Designing an antibody against a DUF192 domain-containing protein

This site on a DUF192 domain-containing protein from Acidimicrobiales poses a mixed chemical problem. Acidic and basic side chains lie close together on its strands, alongside a tryptophan and loops with exposed backbone. A binder has to cover the greasy parts while giving new partners to the polar groups it takes away from water.

Target sequence: MALVPWLVRNGDVLASVETAATHRERRRGLIGRDPLDGVLRMRARSVHTFGMRVPIDVVTCVPTGASGYRVARVLTVVPRRVTRPSLTASVVFEAEAGSFRRWDVRAGDRLEVRGDD

Starting antibody Fv: VH: EVQLQESGPSLVKPSQTLSLTCSVTGDSIEKREQSWIRKFPGNKLEYMGYIIRDEPLHYHPSLKSRISITRDTSKNQHYLQLSSVTTEDTATYYCANGPYKYWGEGTLVTVSA VL: DIVLTQSPATLSVTPGDSVSLSCRASQSISDNLHWYQQKSHESPRLLIKYANELESGIPSRFSGSGSGTDFTLSINSVETEDFGMYFCQQSSTNTRTFGGGTKLEIK

Folding the sequences together gives this model.
Amino acid sequence: MALVPWLVRNGDVLASVETAATHRERRRGLIGRDPLDGVLRMRARSVHTFGMRVPIDVVTCVPTGASGYRVARVLTVVPRRVTRPSLTASVVFEAEAGSFRRWDVRAGDRLEVRGDD
Amino acid sequence: EVQLQESGPSLVKPSQTLSLTCSVTGDSIEKREQSWIRKFPGNKLEYMGYIIRDEPLHYHPSLKSRISITRDTSKNQHYLQLSSVTTEDTATYYCANGPYKYWGEGTLVTVSA
Amino acid sequence: DIVLTQSPATLSVTPGDSVSLSCRASQSISDNLHWYQQKSHESPRLLIKYANELESGIPSRFSGSGSGTDFTLSINSVETEDFGMYFCQQSSTNTRTFGGGTKLEIK
Repeated sequence: MALVPWLVRNGDVLASVETAATHRERRRGLIGRDPLDGVLRMRARSVHTFGMRVPIDVVTCVPTGASGYRVARVLTVVPRRVTRPSLTASVVFEAEAGSFRRWDVRAGDRLEVRGDD
Repeated sequence: EVQLQESGPSLVKPSQTLSLTCSVTGDSIEKREQSWIRKFPGNKLEYMGYIIRDEPLHYHPSLKSRISITRDTSKNQHYLQLSSVTTEDTATYYCANGPYKYWGEGTLVTVSA
Repeated sequence: DIVLTQSPATLSVTPGDSVSLSCRASQSISDNLHWYQQKSHESPRLLIKYANELESGIPSRFSGSGSGTDFTLSINSVETEDFGMYFCQQSSTNTRTFGGGTKLEIK
């Protein structure tokens, strides 16, 4: 069985990671997915919630290499919204509302995805 | 305050399996990465591998066929097993919690006939 | 594996001197470079993470700089407690690696 990537902060394991790799997956995000126990990673500078029924949590990040990230913003986005595009943050993690607060993720935090290879 | 302590044999014969225990106090290991590092004679350090959520996420390629890192969250311990040891495995072994910050005191393991 | 080359191997100084220790990576590691101090008979202690972020509890005379392949640990006005080994370590790849170390010793 292939390894499952993990979102890690300074040795703290936060969640499993799924990656939206295709254009369709990035466009859909969390739309129509079963409840997510982890986070959804995608290359994006903006997130939309059209088609969502509940709020989601969004963390926008500036990549710091192949598997590292610096958190730029932590948001909860209600349905039917689009976030303002970022000039520098090109990766997004989406999760069930409340997840990043529970993990105490803050702007400036260093995140890593381990097991991606 | 988080404290780690290695325990196990200080002398192991060639071809045997080296088994070490890391006991952690001051915080739970459940949501942390656990790792093992060793320091050879001559001050060379090697990051042996690390485990997340009972899954060995990465082992050093040179050790992959003979290393196992496991844990028991109910005892707040994690473990190193290194099979088929040779004298080249003589080193001070450190356990760590998180990738960079909390290290044990280290335990010297000598592999000798 | 990514090779980290530390120089010099040994640096002899008098307390009060300011020094710089070099770590060079065989390929770009962005800012995924960390610095440790290890004194005799002690475990390594994290000083700097991510090239330039001073770890909590570490004196401000320590600082780090660099990105990509060239990194520097600086100690402003060395104190007697600073003598020992210094290692860099990269976390850019899954196989984490250490440099060979620099020994800081009293002249």

All structures here are computed, as is every verdict on whether binding rises, falls or holds; nothing is measured. Antibody residues carry a VH or VL label and are numbered sequentially along each chain, while unlabelled residues belong to the target. Each candidate is built from and compared with the reference, the best design so far.

1. Do VH R32N, VH I52M, VH L57W and VL Y50H give the target a stronger partner than the reference? Result: No, a much weaker one is predicted. In the reference, VH R32 forms a salt bridge with D12, VH I52 and VH L57 lie against W6, and VL Y50 rests on R110 while hydrogen-bonding to E112. The candidate cannot be placed reliably, so its contacts are unknown. Tryptophan may crowd W6, and histidine may fall short of E112.

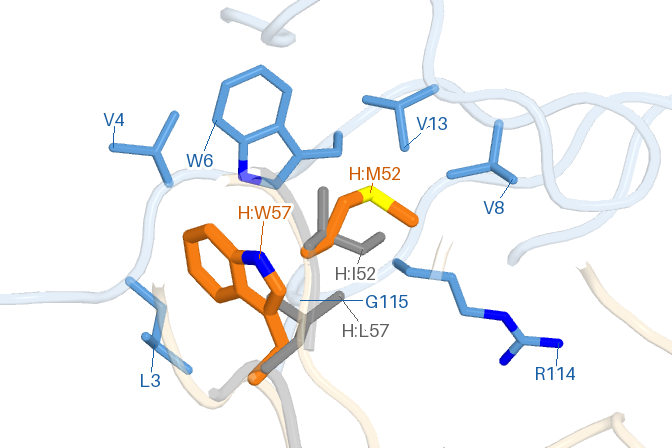
VH L57W and VH I52M are overlaid on the reference pose near W6, V13 and R114, with old side chains gray, new ones orange and target residues blue. Throughout, dashed lines are the polar contacts of just the one model drawn; the discussion ignores those that don't recur across predictions.

2. Do VH R53W and VL N32S disrupt association with the target? Result: Yes, modelled association is severely disrupted. The changes replace an arginine lying against W6 and an asparagine that hydrogen-bonds to the T64 backbone. Arginine stacks well on aromatic rings, and serine has less reach than asparagine, but without a dependable structure neither change can be blamed.

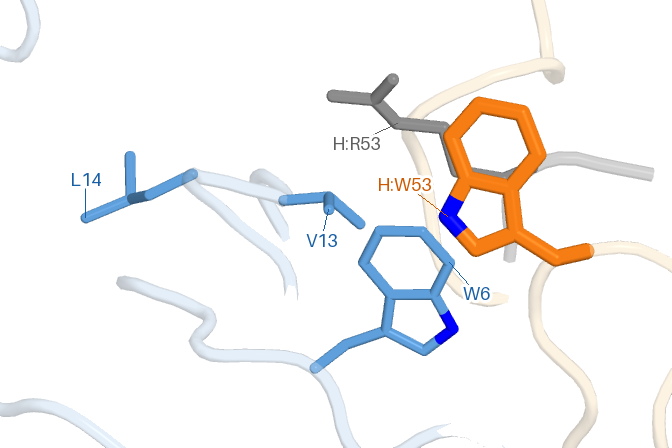
VH R53W is shown with W6, V13 and L14.

3. What happens to binding with VH K31M, VH E55I, VL D31S and VL Y50D? Result: It is predicted to get far weaker. VH K31 bonds to V13 through its backbone, which methionine could also do, and VH E55 only grazes W6. The likelier costs are the salt bridge from VL D31 to R110 and the ring of VL Y50, though the new arrangement is uncertain.

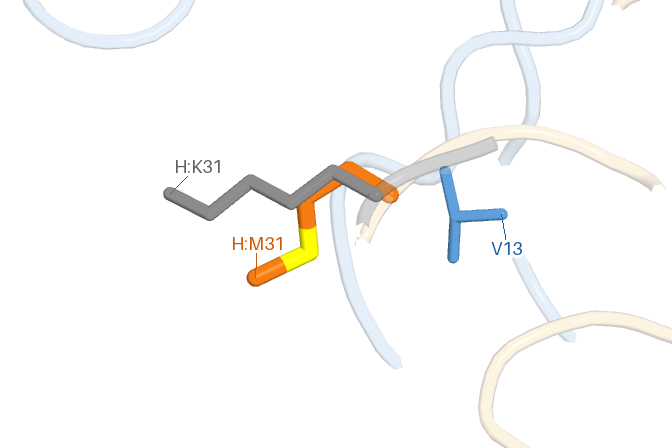
VH K31M is overlaid on the reference pose beside V13.

4. Where do VH I52L, VH R53I, VH Y100W and VL Y50D belong: stronger binder, weaker binder or no change? Result: Weaker binder, by a large computed margin. Two contacts with W6 are reshaped, and both tyrosines that hydrogen-bond to E112 are replaced. No trustworthy pose emerges, but that carboxylate may be left short of partners.

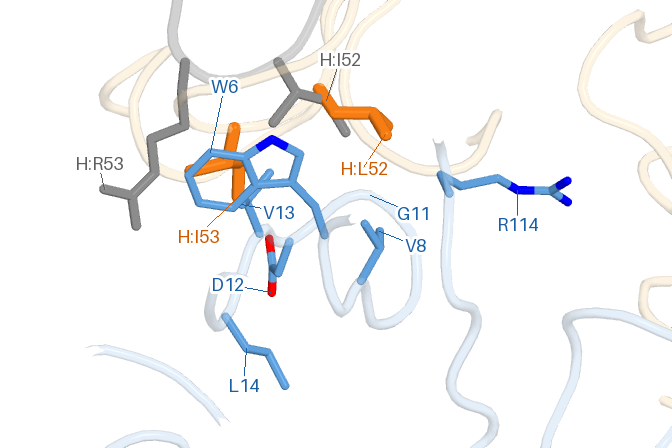
VH I52L and VH R53I are superimposed on the reference pose near W6 and V13.

5. Does the target gain a stronger partner from VH K31P, VH L57F, VH G98F and VL D31N? Result: No, a far weaker one is expected. Proline restricts the backbone where VH K31 pairs with V13, phenylalanine adds bulk where VH G98 brushes G11, and asparagine removes a charge facing R110. Any of these could matter, since the complex is unresolved.

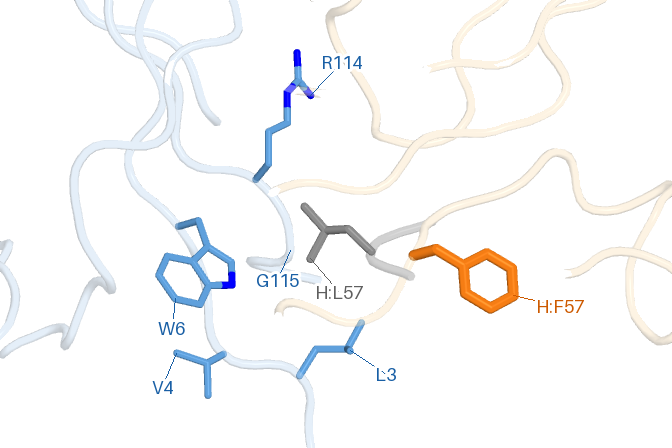
VH L57F is laid onto the reference pose near W6, R114 and G115.

6. Is association disrupted by VH L57F, VL K49Y and VL Y50Q? Result: Yes, heavily, according to the prediction. VH L57 fits against W6, R114 and G115, whereas the framework residue VL K49 hardly reaches N10. The new placement is doubtful, but phenylalanine may fit the leucine's space poorly, and glutamine lacks the flat face that VL Y50 offers R110.

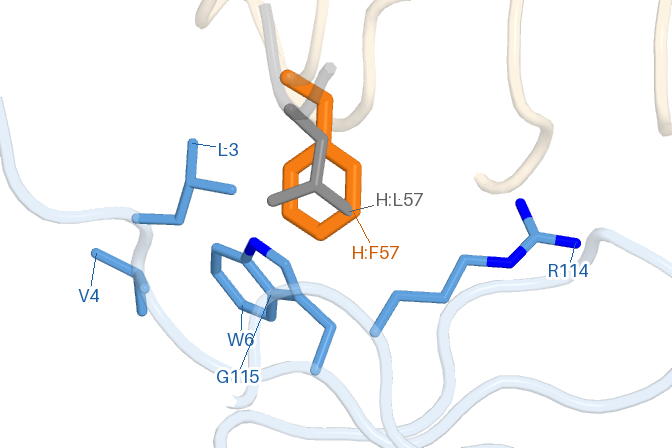
VH L57F appears with L3, V4, W6, R114 and G115.

7. How does binding respond to VH E33I, VH R53N, VL D31S and VL Y50I? Result: Predicted binding falls sharply. The original residues meet G11, W6, R110 and E112, so much of the site is affected. No clear pose shows what replaces these contacts, although serine cannot form a salt bridge with R110 and an isoleucine side chain cannot hydrogen-bond to E112.

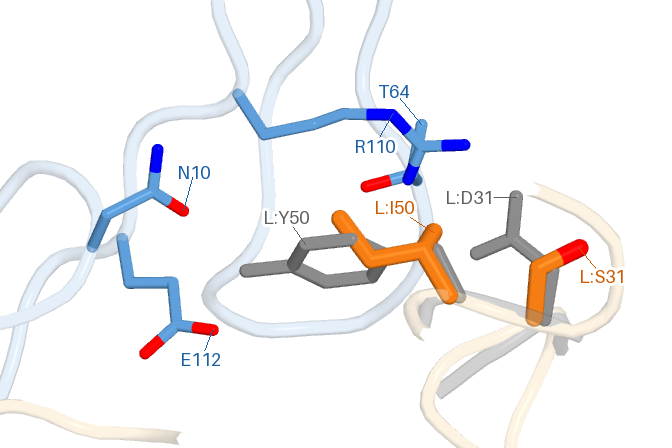
VL Y50I and VL D31S are overlaid on the reference pose near T64, R110 and E112.

8. Stronger, weaker or unchanged: which bin takes VH R32K, VH E33V, VH P99N and VL E53T? Result: A much weaker binder, as modelled. Lysine keeps the charge facing D12, and valine could keep the backbone bond to G11. Suspicion falls more on losing VH P99, which sits against N10 and G11, and the salt bridge from VL E53 to R110. The candidate's geometry is too uncertain to confirm this.

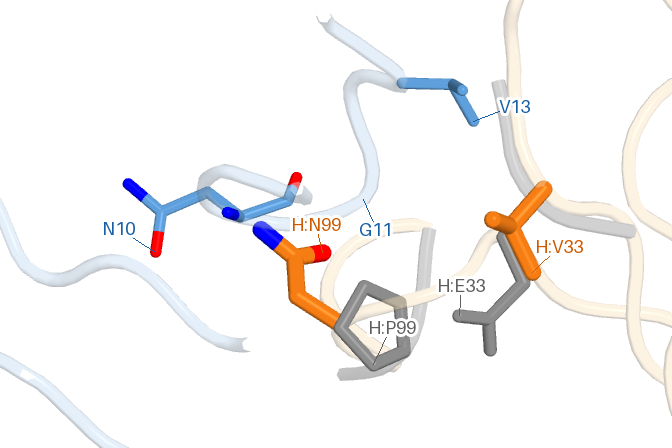
VH P99N and VH E33V are laid onto the reference pose near N10, G11 and V13.

9. Do VH E55Q and VL T93K make a stronger partner than the reference? Result: Yes, a much stronger one is predicted. VH Q55 now nestles against L3 and V4 and hydrogen-bonds to the V4 backbone, perhaps because an amide is easier to bury than a charge. VL K93 turns a glancing contact with R114 into a hydrogen bond from its own backbone. The bonds from VH Y100 to E112 and VL N32 to T64 are lost. Both changes enter the reference and share the credit.

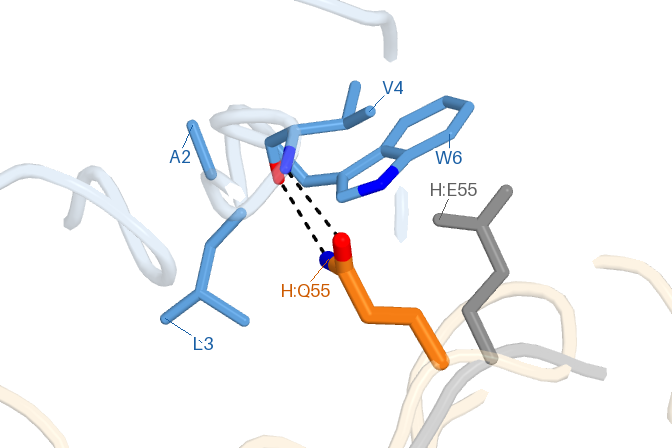
VH E55Q is shown with A2, L3, V4 and W6.

10. Do VH R32K, VH E33V, VL E53T and VL N94T disrupt association? Result: Yes, computed association suffers greatly. VH K32 keeps the D12 salt bridge, and VH V33 keeps the G11 backbone bond while touching V8. Neither threonine holds a steady contact, however. Losing the bridge from VL E53 to R110 and the bond from VL N94 to the G115 backbone probably explains the drop.

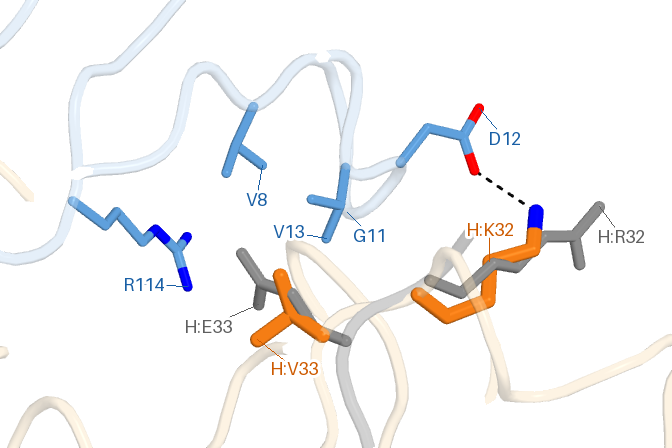
VH E33V and VH R32K appear with V8, G11 and D12.

11. What happens if we go with VH E33A, VH Y100E, VL D31S and VL S92V? Result: Binding is expected to get much weaker. VH Y100 and VL S92 touch the target only lightly in the reference, but the new glutamate could repel nearby E112, and R110 loses an acidic partner. These remain guesses, as no convincing complex emerges.

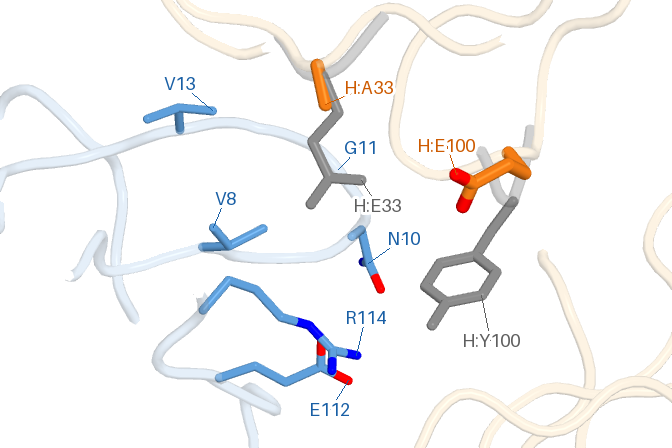
VH E33A and VH Y100E are superimposed on the reference pose near G11, E112 and R114.

12. Do VH G98L, VH Y100V, VL Y50E and VL R96N sort as stronger, weaker or no change? Result: A weaker binder is predicted. VH L98 gains a backbone bond to G11, VL E50 forms a salt bridge with R110, and VL N96 replaces a like-charge encounter with R114 by a hydrogen bond. These gains apparently fail to repay the losses: VL Y50's hold on E112, VL K93's bond to R114 and VH Y100's light contacts.

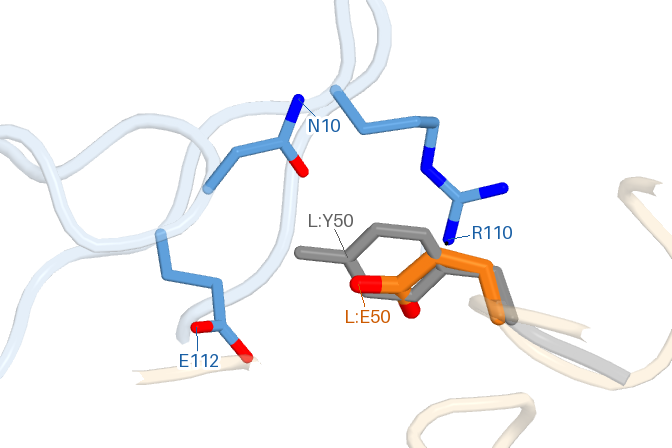
VL Y50E is shown with N10, R110 and E112.

13. Would VH E33K, VL E53R and VL S91G give the target a stronger partner? Result: No, the modelled partner is far weaker. Arginine puts a positive charge where VL E53 pairs with R110, and glycine may loosen the backbone through which VL S91 bonds to R114. Repulsion is plausible, but there is no reliable pose to check.

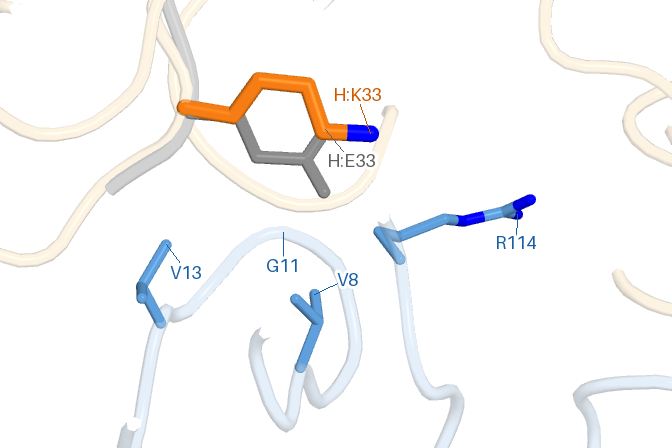
VH E33K is overlaid on the reference pose near V8, G11, V13 and R114.

14. Do VH R32K, VL S91T and VL S92D disrupt association? Result: No, they are predicted to promote it. VH K32 preserves the D12 salt bridge, and VL T91 preserves its backbone bond to R114. Where VL S92 only skims R114, aspartate hydrogen-bonds to the A66 backbone. VL K93 also settles against A66 and VL N32 regains T64, suggesting a better fit to this part of the target. All three changes join the reference.

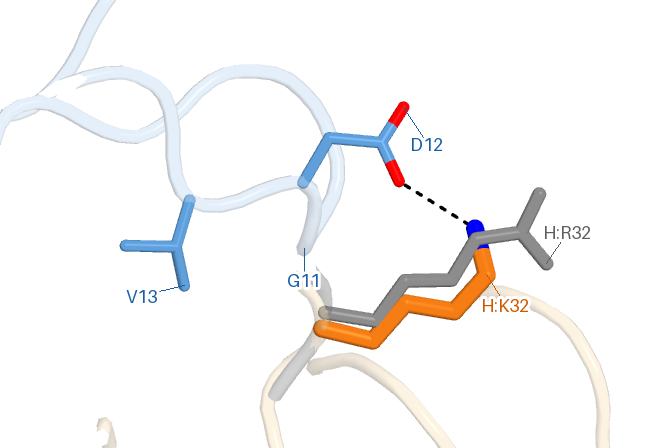
VH R32K appears with G11, D12 and V13.

15. What becomes of binding with VH E33V, VH Q34N, VH H58G and VL N94D? Result: Predicted binding improves. VH V33 retains the G11 contacts, and the other two VH positions have no steady contact before or after. VL D94 keeps the G115 bond, adds a salt bridge to R114 and bonds through its backbone to D117, despite their like charges. VL R96 also gains a bridge to E112. The new charge pairs may drive the gain, but no change is isolated, and all four carry forward.

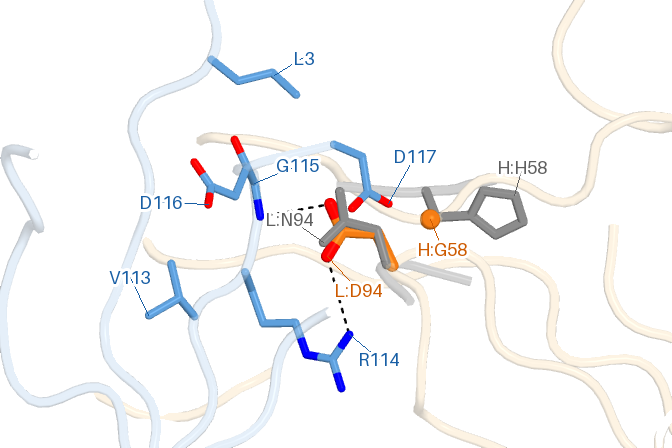
VL N94D and VH H58G are shown with L3, R114, G115 and D117.

Candidate 15 is the best overall, with a confidently modelled interface and far better predicted binding than the start. It combines the changes from candidates 9, 14 and 15.

Final sequence: VH: EVQLQESGPSLVKPSQTLSLTCSVTGDSIEKKVNSWIRKFPGNKLEYMGYIIRDQPLGYHPSLKSRISITRDTSKNQHYLQLSSVTTEDTATYYCANGPYKYWGEGTLVTVSA VL: DIVLTQSPATLSVTPGDSVSLSCRASQSISDNLHWYQQKSHESPRLLIKYANELESGIPSRFSGSGSGTDFTLSINSVETEDFGMYFCQQTDKDTRTFGGGTKLEIK

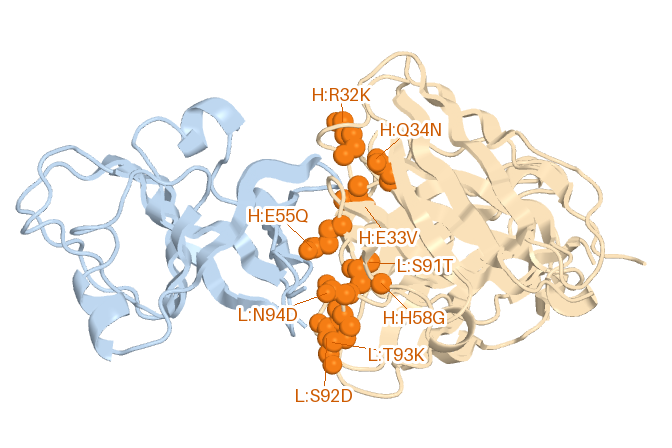
The final complex shows the target in pale blue and the binder in pale orange, with side chains that differ from the start as orange spheres.

What does this target want? On VH, the predictions favor backbone pairing with V13 and G11 at positions 31 and 33, a positive side chain at 32 for D12, and a neutral amide at 55 for the V4 backbone. Aliphatic VH I52 and VH L57, along with VH R53, cover the surface around L3, W6 and V13.

On VL, they favor acids at 31 and 53 for R110, tyrosine at 50 spanning R110 and E112, and aspartates at 92 and 94 for the A66 backbone and R114. They argue against removing R110's acidic partners, replacing VL Y50 or reshaping the VH packing residues, although each warning rests on changes made in combination.